Nanobody variants against a Novosphingobium PilZ domain-containing protein

The target is a PilZ domain-containing protein from Novosphingobium.

Target sequence: MTTKSPQDIYELAAQEDRSAIRQRISIPAGFRASGTKGFQTAVRDLSLSGFSATAISRIPPRTMCWLTLPEMEALPARVIWWEDGLVGCAFEQLLNPTVLETVLARWRSQGSAPGN

Starting nanobody, numbered sequentially along the chain: QVQLQESGGGLVQAGGSLRLSCAASGIISGILNVAWYRQTPGKQRERIAIIRIFGRIKYVDSVKGRFTISRDDAKNTMYLQMNSLIPEDTAVYYCNLLQLSDTDFVEFWGRGTQVTVSS

Predicted starting complex, target first:
């Protein structure tokens, strides 16, 4: 079994970015924008390169932020857009593909509860 | 580094259709936005369609319902389907891509393709 190179991870991320696998999900998560207190929210889309989450108040593009998925440390990200109660963000580093797969498998198959 | 190349422009009669393509090459991961712009002589370049990561597709009012932006995942190519063309659509069309590279936003532009709509 070969260890994936950084270039292989980037090619996998590009494939996920192009696919129609922006799955409708509801993963409870912590979200914090720079200069603010964080809040509990629900991640609606997740891929190697980024996520979308519920955010009632507008958050300006390019704002630094952090996403804390269940049982994980905070992941640094940047706000790309905010619209209609959703924020879209890009991770500063691609997620580990195994981590992403594990998270998606857990929450998709369990019919996860909305941001409790 | 990403390179963008538009194709599919040309001369078309009013009411006609064209499909523009934008092929991306190079390292194309971390793509945040893909967009089409157009520019007429003497005016500033105008963004007419955009796809943001996980965002809704957005169009300016003047093309809404007539133009459709899309992607072909297998070909690393973005498209603009242009229907019901009118002379006011005459412009140079540019594709645009925003990429996150080493924590910086980097913007890439194609060279442009001319679309001319005759009455």
């Amino acid at each position: 079994m070969t260890t994936k190179s950084p270039q292989d991870i980037y090619e996998l991320a590009a494939q996920e970015d192009r696919s129609a696998i922006r799955q409708r999900i509801s993963i409870p998560a912590g979200f914090r924008a720079s200069g603010t207190k964080g809040f509990q929210t629900a991640v609606r889309d997740l891929s190697l390169s980024g996520f979308s989450a519920t955010a009632i108040s507008r958050i300006p593009p390019r704002t630094m932020c952090w996403l804390t998925l269940p049982e994980m440390e905070a992941l640094p990200a940047r706000v790309i857009w905010w619209e209609d109660g959703l924020v879209g963000c890009a991770f500063e580093q691609l997620l580990n593909p195994t981590v992403l797969e594990t998270v998606l498998a857990r929450w998709r198959s369990q019919g996860s509860a909305p941001g409790n | 580094q990403v390179q963008l190349q538009e194709s599919g422009g040309g001369l078309v009669q009013a009411g006609g259709s064209l499909r523009l393509s934008c092929a991306a090459s190079g390292i194309i991961s971390g793509i945040l936005n893909v967009a089409w712009y157009r520019q007429t002589p003497g005016k500033q370049r105008e963004r007419i369609a955009i796809i943001r990561i996980f965002g809704r597709i957005k169009y300016v009012d003047s093309v809404k319902g007539r133009f459709t932006i899309s992607r072909d995942d297998a070909k690393n190519t973005m498209y603009l389907q242009m229907n019901s063309l009118i002379p006011e659509d005459t412009a140079v069309y540019y594709c645009n891509l925003l990429q996150l590279s080493d924590t910086d936003f980097v913007e890439f532009w194609g060279r442009g393709t001319q679309v001319t709509v005759s009455s």

All structures and effects on binding are computational predictions, with no experimental measurement behind them.

1. The first variant puts aspartate in place of both Phe54 and Gly55 in the binder's CDR2. Phe54 rests against target Arg22, Asp45, Leu46, Ser47, Gly50 and Phe51, while Gly55 grazes target Trp81. Relative to the starting design, the modelled interface deteriorates sharply. No reliable pose emerges, plausibly because an aromatic ring is lost and negative charge arrives near target Asp45.

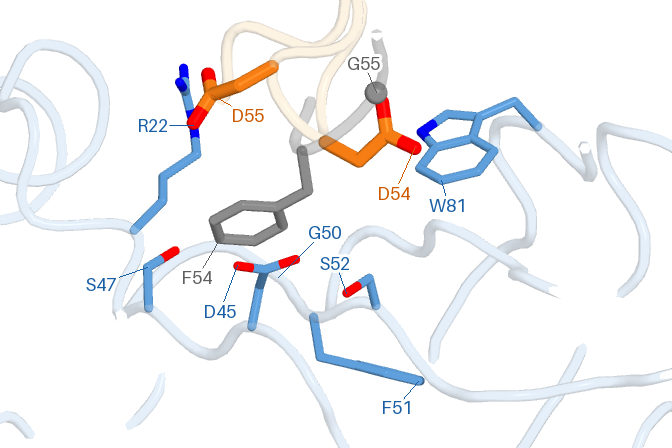
Aspartate in place of Phe54 and Gly55, overlaid on the earlier pose near target Arg22, Asp45 and Trp81, with old side chains gray, new ones orange and target residues blue. The close-ups each come from a single predicted structure, whose polar contacts are dashed; a bond that most other predictions lack is treated as absent in the text.

2. Lysine in place of binder Ser29, which has no stable target contact, accompanies leucine in place of Phe54, which covers the patch around target Gly50. The modelled interface deteriorates greatly, and the binder's placement becomes uncertain. Hydrophobicity alone may be insufficient at position 54, although the lysine could also be responsible.

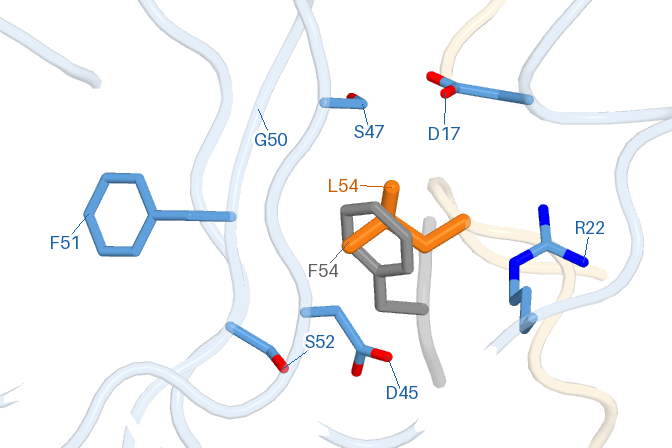
Leucine in place of Phe54, with target Arg22, Asp45 and Phe51.

3. The binder takes phenylalanine in place of Ile53 and glycine in place of Thr103. Ile53 lies against target Ile80 and hydrogen-bonds through its backbone to Trp81; Thr103, in CDR3, brushes target Arg78. A large deterioration of the modelled interface follows, leaving no dependable pose. The ring may crowd its site, or glycine may loosen CDR3.

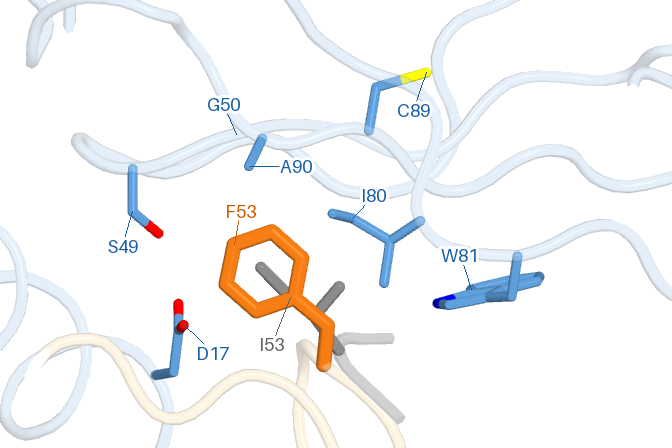
Phenylalanine in place of Ile53, with target Ile80, Trp81 and Cys89.

4. This variant has proline in place of Gly55, which lightly contacts target Trp81, and valine in place of Leu100, which meets target Ala90 and Glu92. The modelled interface deteriorates severely. Contacts cannot be assigned, but proline could distort the CDR2 turn, and valine has less reach than leucine.

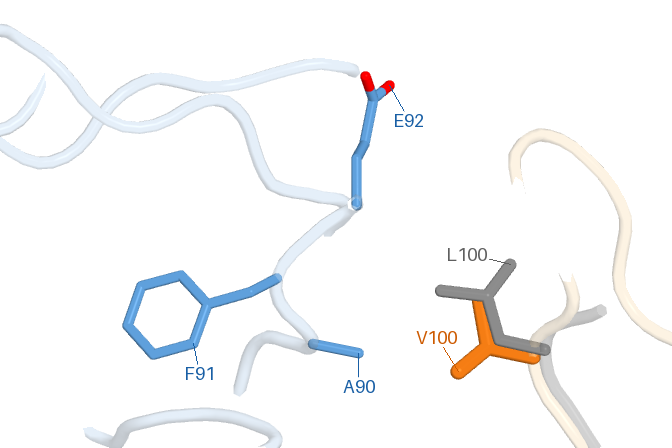
Valine in place of Leu100, overlaid on the earlier pose beside target Ala90, Phe91 and Glu92.

5. Glutamine in place of Ile53 comes with arginine in place of Lys58 and asparagine in place of Asp102. Ile53 contacts target Ile80 and Trp81, Lys58 forms a salt bridge with target Glu83, and Asp102 has no lasting partner. The modelled interface improves, and this variant becomes the running best. Gln53 retains the Ile80 packing and a hydrogen bond to Trp81 while adding one to the backbone of target Cys89. Arg58 keeps the salt bridge and also packs against Glu83. As the pose shifts, binder Arg56 trades target Glu83 for Asp45 and settles against Trp81, while binder Phe54 exchanges target Leu46 and Ser47 for Ser52. Glutamine's amide plausibly suits the target's polar backbone, but its contribution is not isolated.

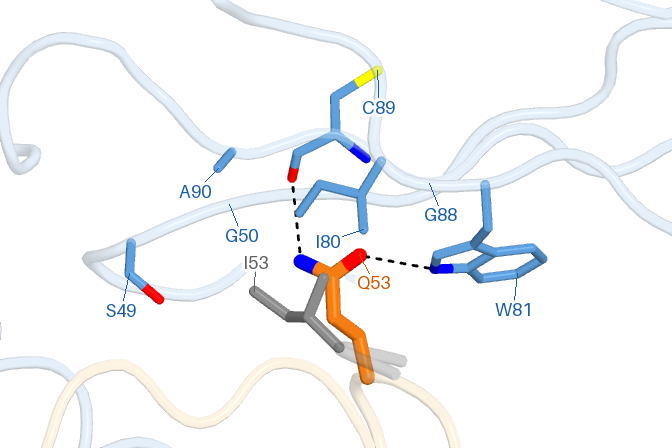
Glutamine in place of Ile53, with target Ile80, Trp81 and Cys89.

6. The mutations are aspartate in place of Arg56, tyrosine in place of Arg58 and valine in place of Ser101. Arg56 pairs with target Asp45 and lies along Trp81 and Leu86, Arg58 pairs with target Glu83, and Ser101 makes no consistent contact. The modelled interface deteriorates steeply, with no trustworthy pose. Removing both positive charges and presenting a carboxylate to this acidic surface is a likely cause.

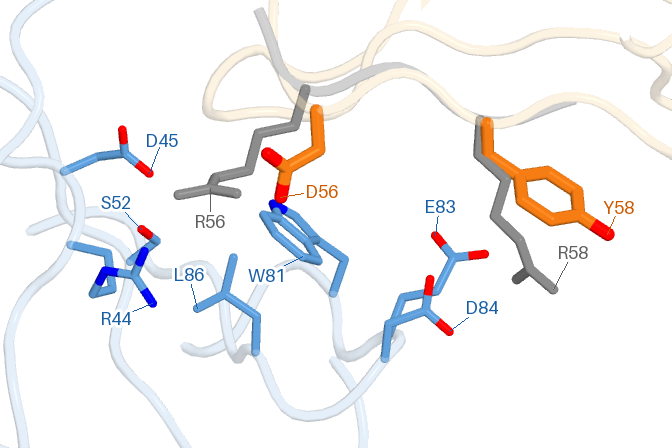
Aspartate in place of Arg56 and tyrosine in place of Arg58, overlaid on the earlier pose near target Asp45, Trp81 and Glu83.

7. Asparagine in place of Ser29 is paired with tyrosine in place of Gln53. In the running best, Ser29 hydrogen-bonds to target Gln7 and touches Tyr10, while Gln53 engages target Ile80, Trp81 and Cys89. The modelled interface deteriorates greatly. The binder finds no settled position, perhaps because a rigid ring cannot reproduce glutamine's hydrogen bonds, though the CDR1 mutation may contribute.

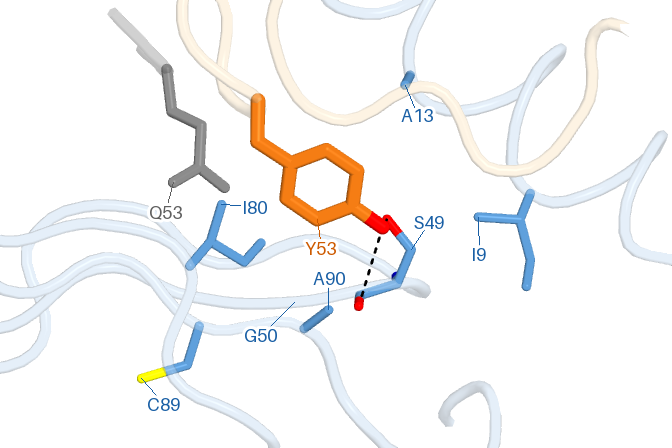
Tyrosine in place of Gln53, with target Gly50, Ile80 and Cys89.

8. Here the binder has phenylalanine in place of Gln53, the partner of target Trp81 and Cys89, and lysine in place of Arg58, the partner of target Glu83. The result is a severe deterioration of the modelled interface, without a credible pose. Since the starting design accommodates Lys58, suspicion falls mainly on the phenylalanine.

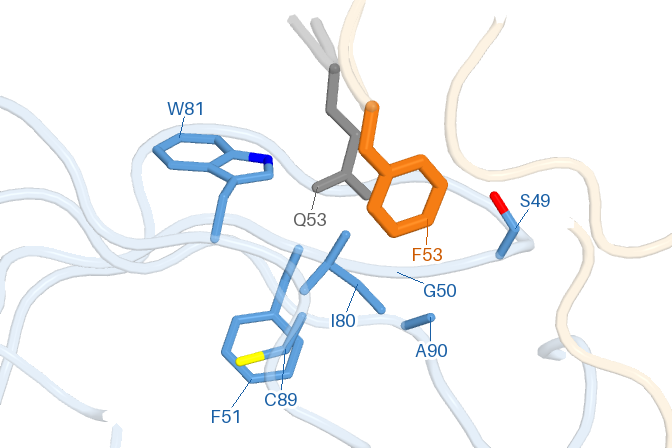
Phenylalanine in place of Gln53, with target Ile80, Trp81 and Cys89.

9. Tyrosine in place of Gln53 now accompanies threonine in place of Ser101. Gln53 contacts target Ile80, Trp81 and Cys89, whereas Ser101 has no regular partner. The modelled interface deteriorates sharply and the pose is unresolved. The mutation at 101 is conservative, making the tyrosine the more probable cause.

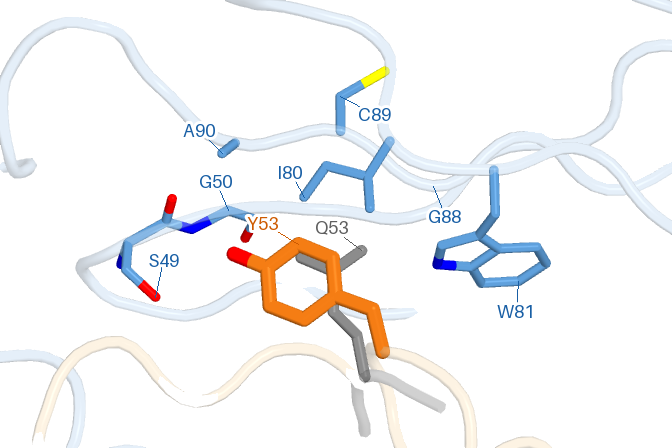
Tyrosine in place of Gln53, overlaid on the earlier pose beside target Ile80, Trp81 and Cys89.

10. This variant combines valine in place of Gln53, tyrosine in place of Leu100 and glutamine in place of Thr103. Gln53 bonds to target Trp81 and Cys89, Leu100 skims target Tyr10 and Ala90, and Thr103 grazes target Arg78. The modelled interface deteriorates heavily, leaving no reliable contacts to inspect. Valine's side chain cannot hydrogen-bond, but added bulk in CDR3 could matter too.

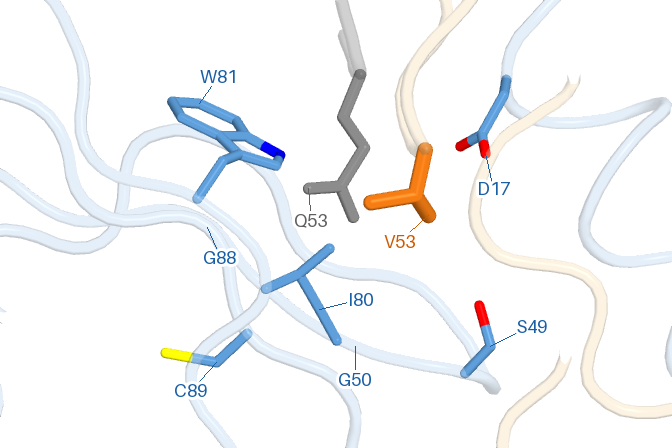
Valine in place of Gln53, with target Ile80, Trp81 and Cys89.

11. Tyrosine in place of Gln53 and isoleucine in place of Phe54 alter adjacent CDR2 residues. Gln53 engages target Ile80, Trp81 and Cys89; Phe54 covers target Asp45, Gly50, Phe51 and Ser52, and its backbone hydrogen-bonds to Arg22. Deterioration of the modelled interface is large, and no pose is well defined. Both mutations may spoil the loop's fit.

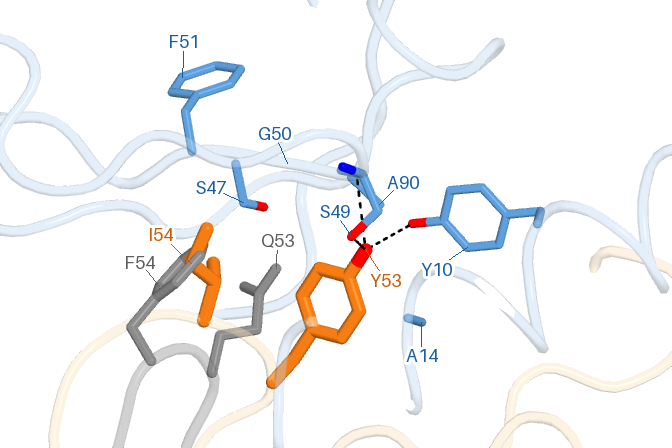
Isoleucine in place of Phe54 and tyrosine in place of Gln53, with target Ser49, Gly50 and Phe51.

12. The binder receives threonine in place of Ile28, which brushes target Arg18, and tyrosine in place of Arg56, which forms a salt bridge with target Asp45 and contacts Trp81 and Leu86. The modelled interface improves, so both mutations enter the running best. In a shifted pose, Tyr56 hydrogen-bonds to Asp45 and packs against Asp45, Trp81 and Leu86, while Thr28 has no persistent contact. Tyrosine probably suits this mixed surface by offering a ring to the hydrophobic residues and a hydroxyl to the carboxylate, though an effect of Thr28 is not excluded.

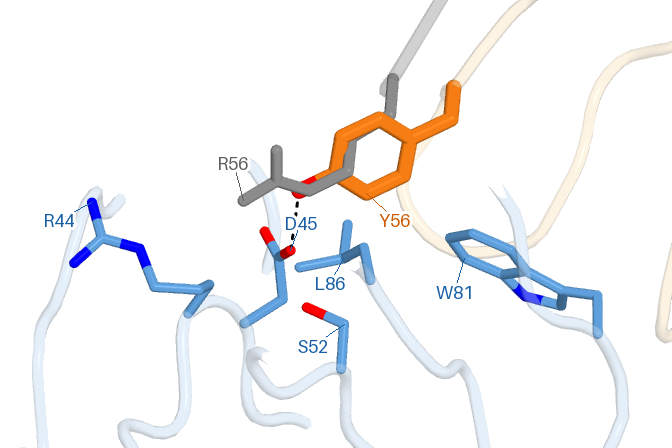
Tyrosine in place of Arg56, with target Asp45, Trp81 and Leu86.

13. Glycine in place of Gln53, which contacts target Ile80, Trp81 and Cys89, is combined with valine in place of binder Ser101, which lacks a steady partner. The modelled interface deteriorates severely, and the binder cannot be placed with confidence. Glycine presumably sacrifices side-chain interactions and makes CDR2 more flexible.

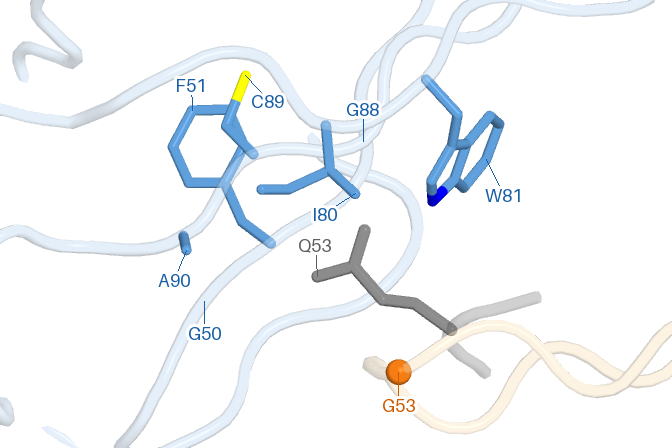
Glycine in place of Gln53, with target Ile80, Trp81 and Cys89.

14. Lysine in place of Ser29 and leucine in place of Phe54 recur on the current running best. Ser29 now has no stable contact, and Phe54 lies against target Asp45, Gly50, Phe51 and Ser52. The modelled interface deteriorates greatly. The pose shifts, yet Leu54 touches the same residues, Lys29 remains unengaged, and binder Tyr56 gains packing and a hydrogen bond with target Ser52. These contacts do not explain the loss; a flat ring may simply fit the patch better than a branched chain.

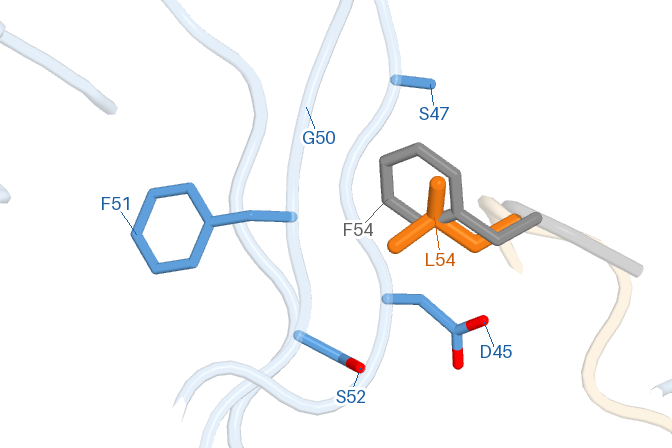
Leucine in place of Phe54, with the earlier binder overlaid on the new pose near target Asp45, Gly50, Phe51 and Ser52.

15. Isoleucine in place of Gly30 in CDR1 and glutamate in place of Gln99 in CDR3 change positions with no sustained target contact. An improvement in the modelled interface makes this variant the running best. The pose adjusts, and Ile30 rests on target Tyr10, Ala13 and Ser49, while Glu99 finds no steady partner. New hydrophobic packing against the helix bearing Tyr10 and Ala13 is the likelier explanation, although the mutations are not tested separately.

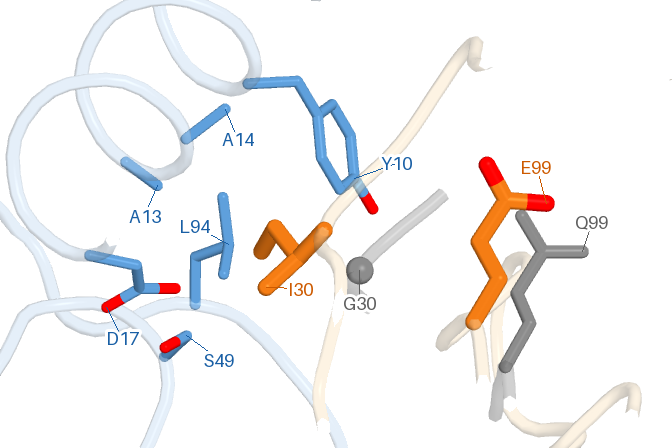
Isoleucine in place of Gly30 and glutamate in place of Gln99, with target Tyr10, Ala13 and Ser49.

16. The variant carries leucine in place of Asn33, which grazes target Ile80, and methionine in place of Leu100, which skims target Ala90 and Phe91. The modelled interface is essentially unchanged, and neither mutation is kept. Leu33 packs against Ile80, while Met100 only brushes Ala90. These positions may be peripheral, or their effects may cancel.

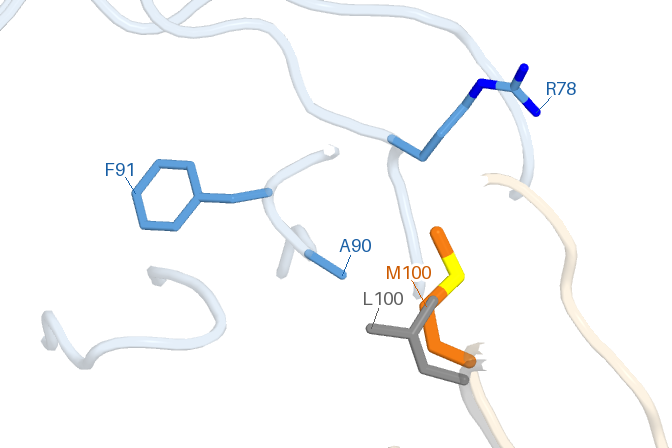
Methionine in place of Leu100, with target Arg78, Ala90 and Phe91.

17. Tyrosine in place of Arg52 comes with lysine in place of Tyr56. Arg52 lies on target Trp81 and forms a salt bridge with Glu83; Tyr56 engages target Asp45, Trp81 and Leu86. The modelled interface deteriorates sharply. Tyr52 contacts Trp81 and Glu83, with a hydrogen bond replacing the salt bridge. Lys56 touches Trp81 and Glu83 and pairs with target Asp84, but leaves Asp45 and Leu86. The new charge pair apparently cannot make up for the interactions lost.

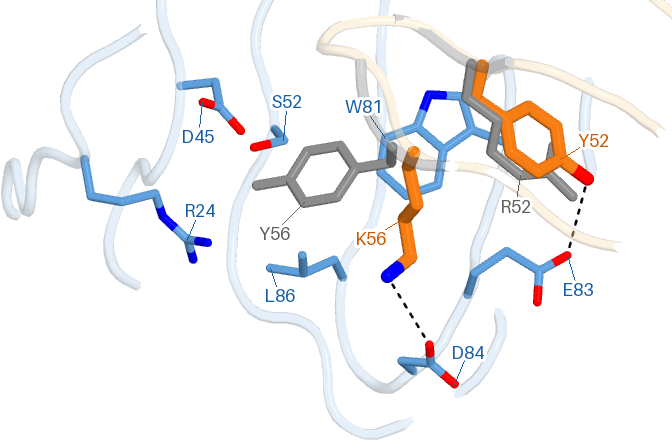
Lysine in place of Tyr56 and tyrosine in place of Arg52, with target Asp45, Trp81, Glu83 and Asp84.

The best design overall is variant 15, which accumulates Thr28, Ile30, Gln53, Tyr56, Arg58, Glu99 and Asn102. Its modelled interface is greatly improved over the start and is predicted with confidence.

Final sequence: QVQLQESGGGLVQAGGSLRLSCAASGITSIILNVAWYRQTPGKQRERIAIIRQFGYIRYVDSVKGRFTISRDDAKNTMYLQMNSLIPEDTAVYYCNLLELSNTDFVEFWGRGTQVTVSS

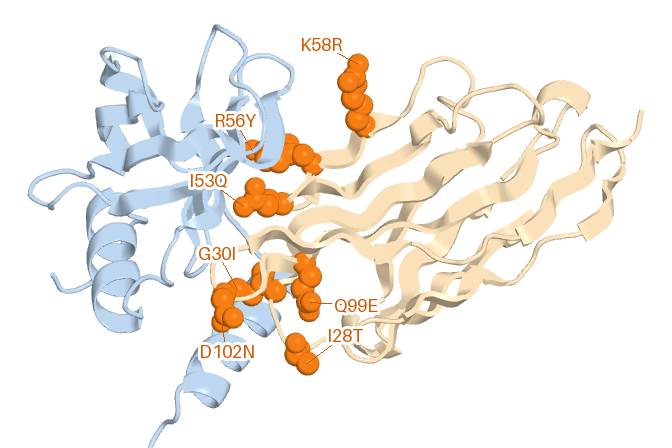
The whole final complex, with the target pale blue, the binder pale orange and side chains that differ from the start as orange spheres.

The predictions favor an interface centred on the binder's CDR2. Position 53 is best served by glutamine, which hydrogen-bonds to target Trp81 and the Cys89 backbone, and position 54 by phenylalanine, which covers the patch around target Gly50 and Phe51. Tyrosine at 56 spans target Asp45, Trp81 and Leu86, while arginines at 52 and 58 complement target Glu83. Hydrophobic side chains extend this core: binder Ile30 meets target Tyr10 and Ala13, binder Leu32 meets target Ile80, and binder Phe105 meets target Arg62, Arg78 and Ile80. Framework Asp73 touches target Arg18 but, like Leu32 and Phe105, is never varied.

The predictions disfavor variants with an aromatic residue, valine or glycine at binder position 53, an aliphatic or acidic residue at 54, proline or aspartate at 55, aspartate or lysine at 56, or tyrosine at 52 or 58. Because every variant combines mutations, each of these preferences is an inference, with the broadest support for retaining Gln53 and Phe54.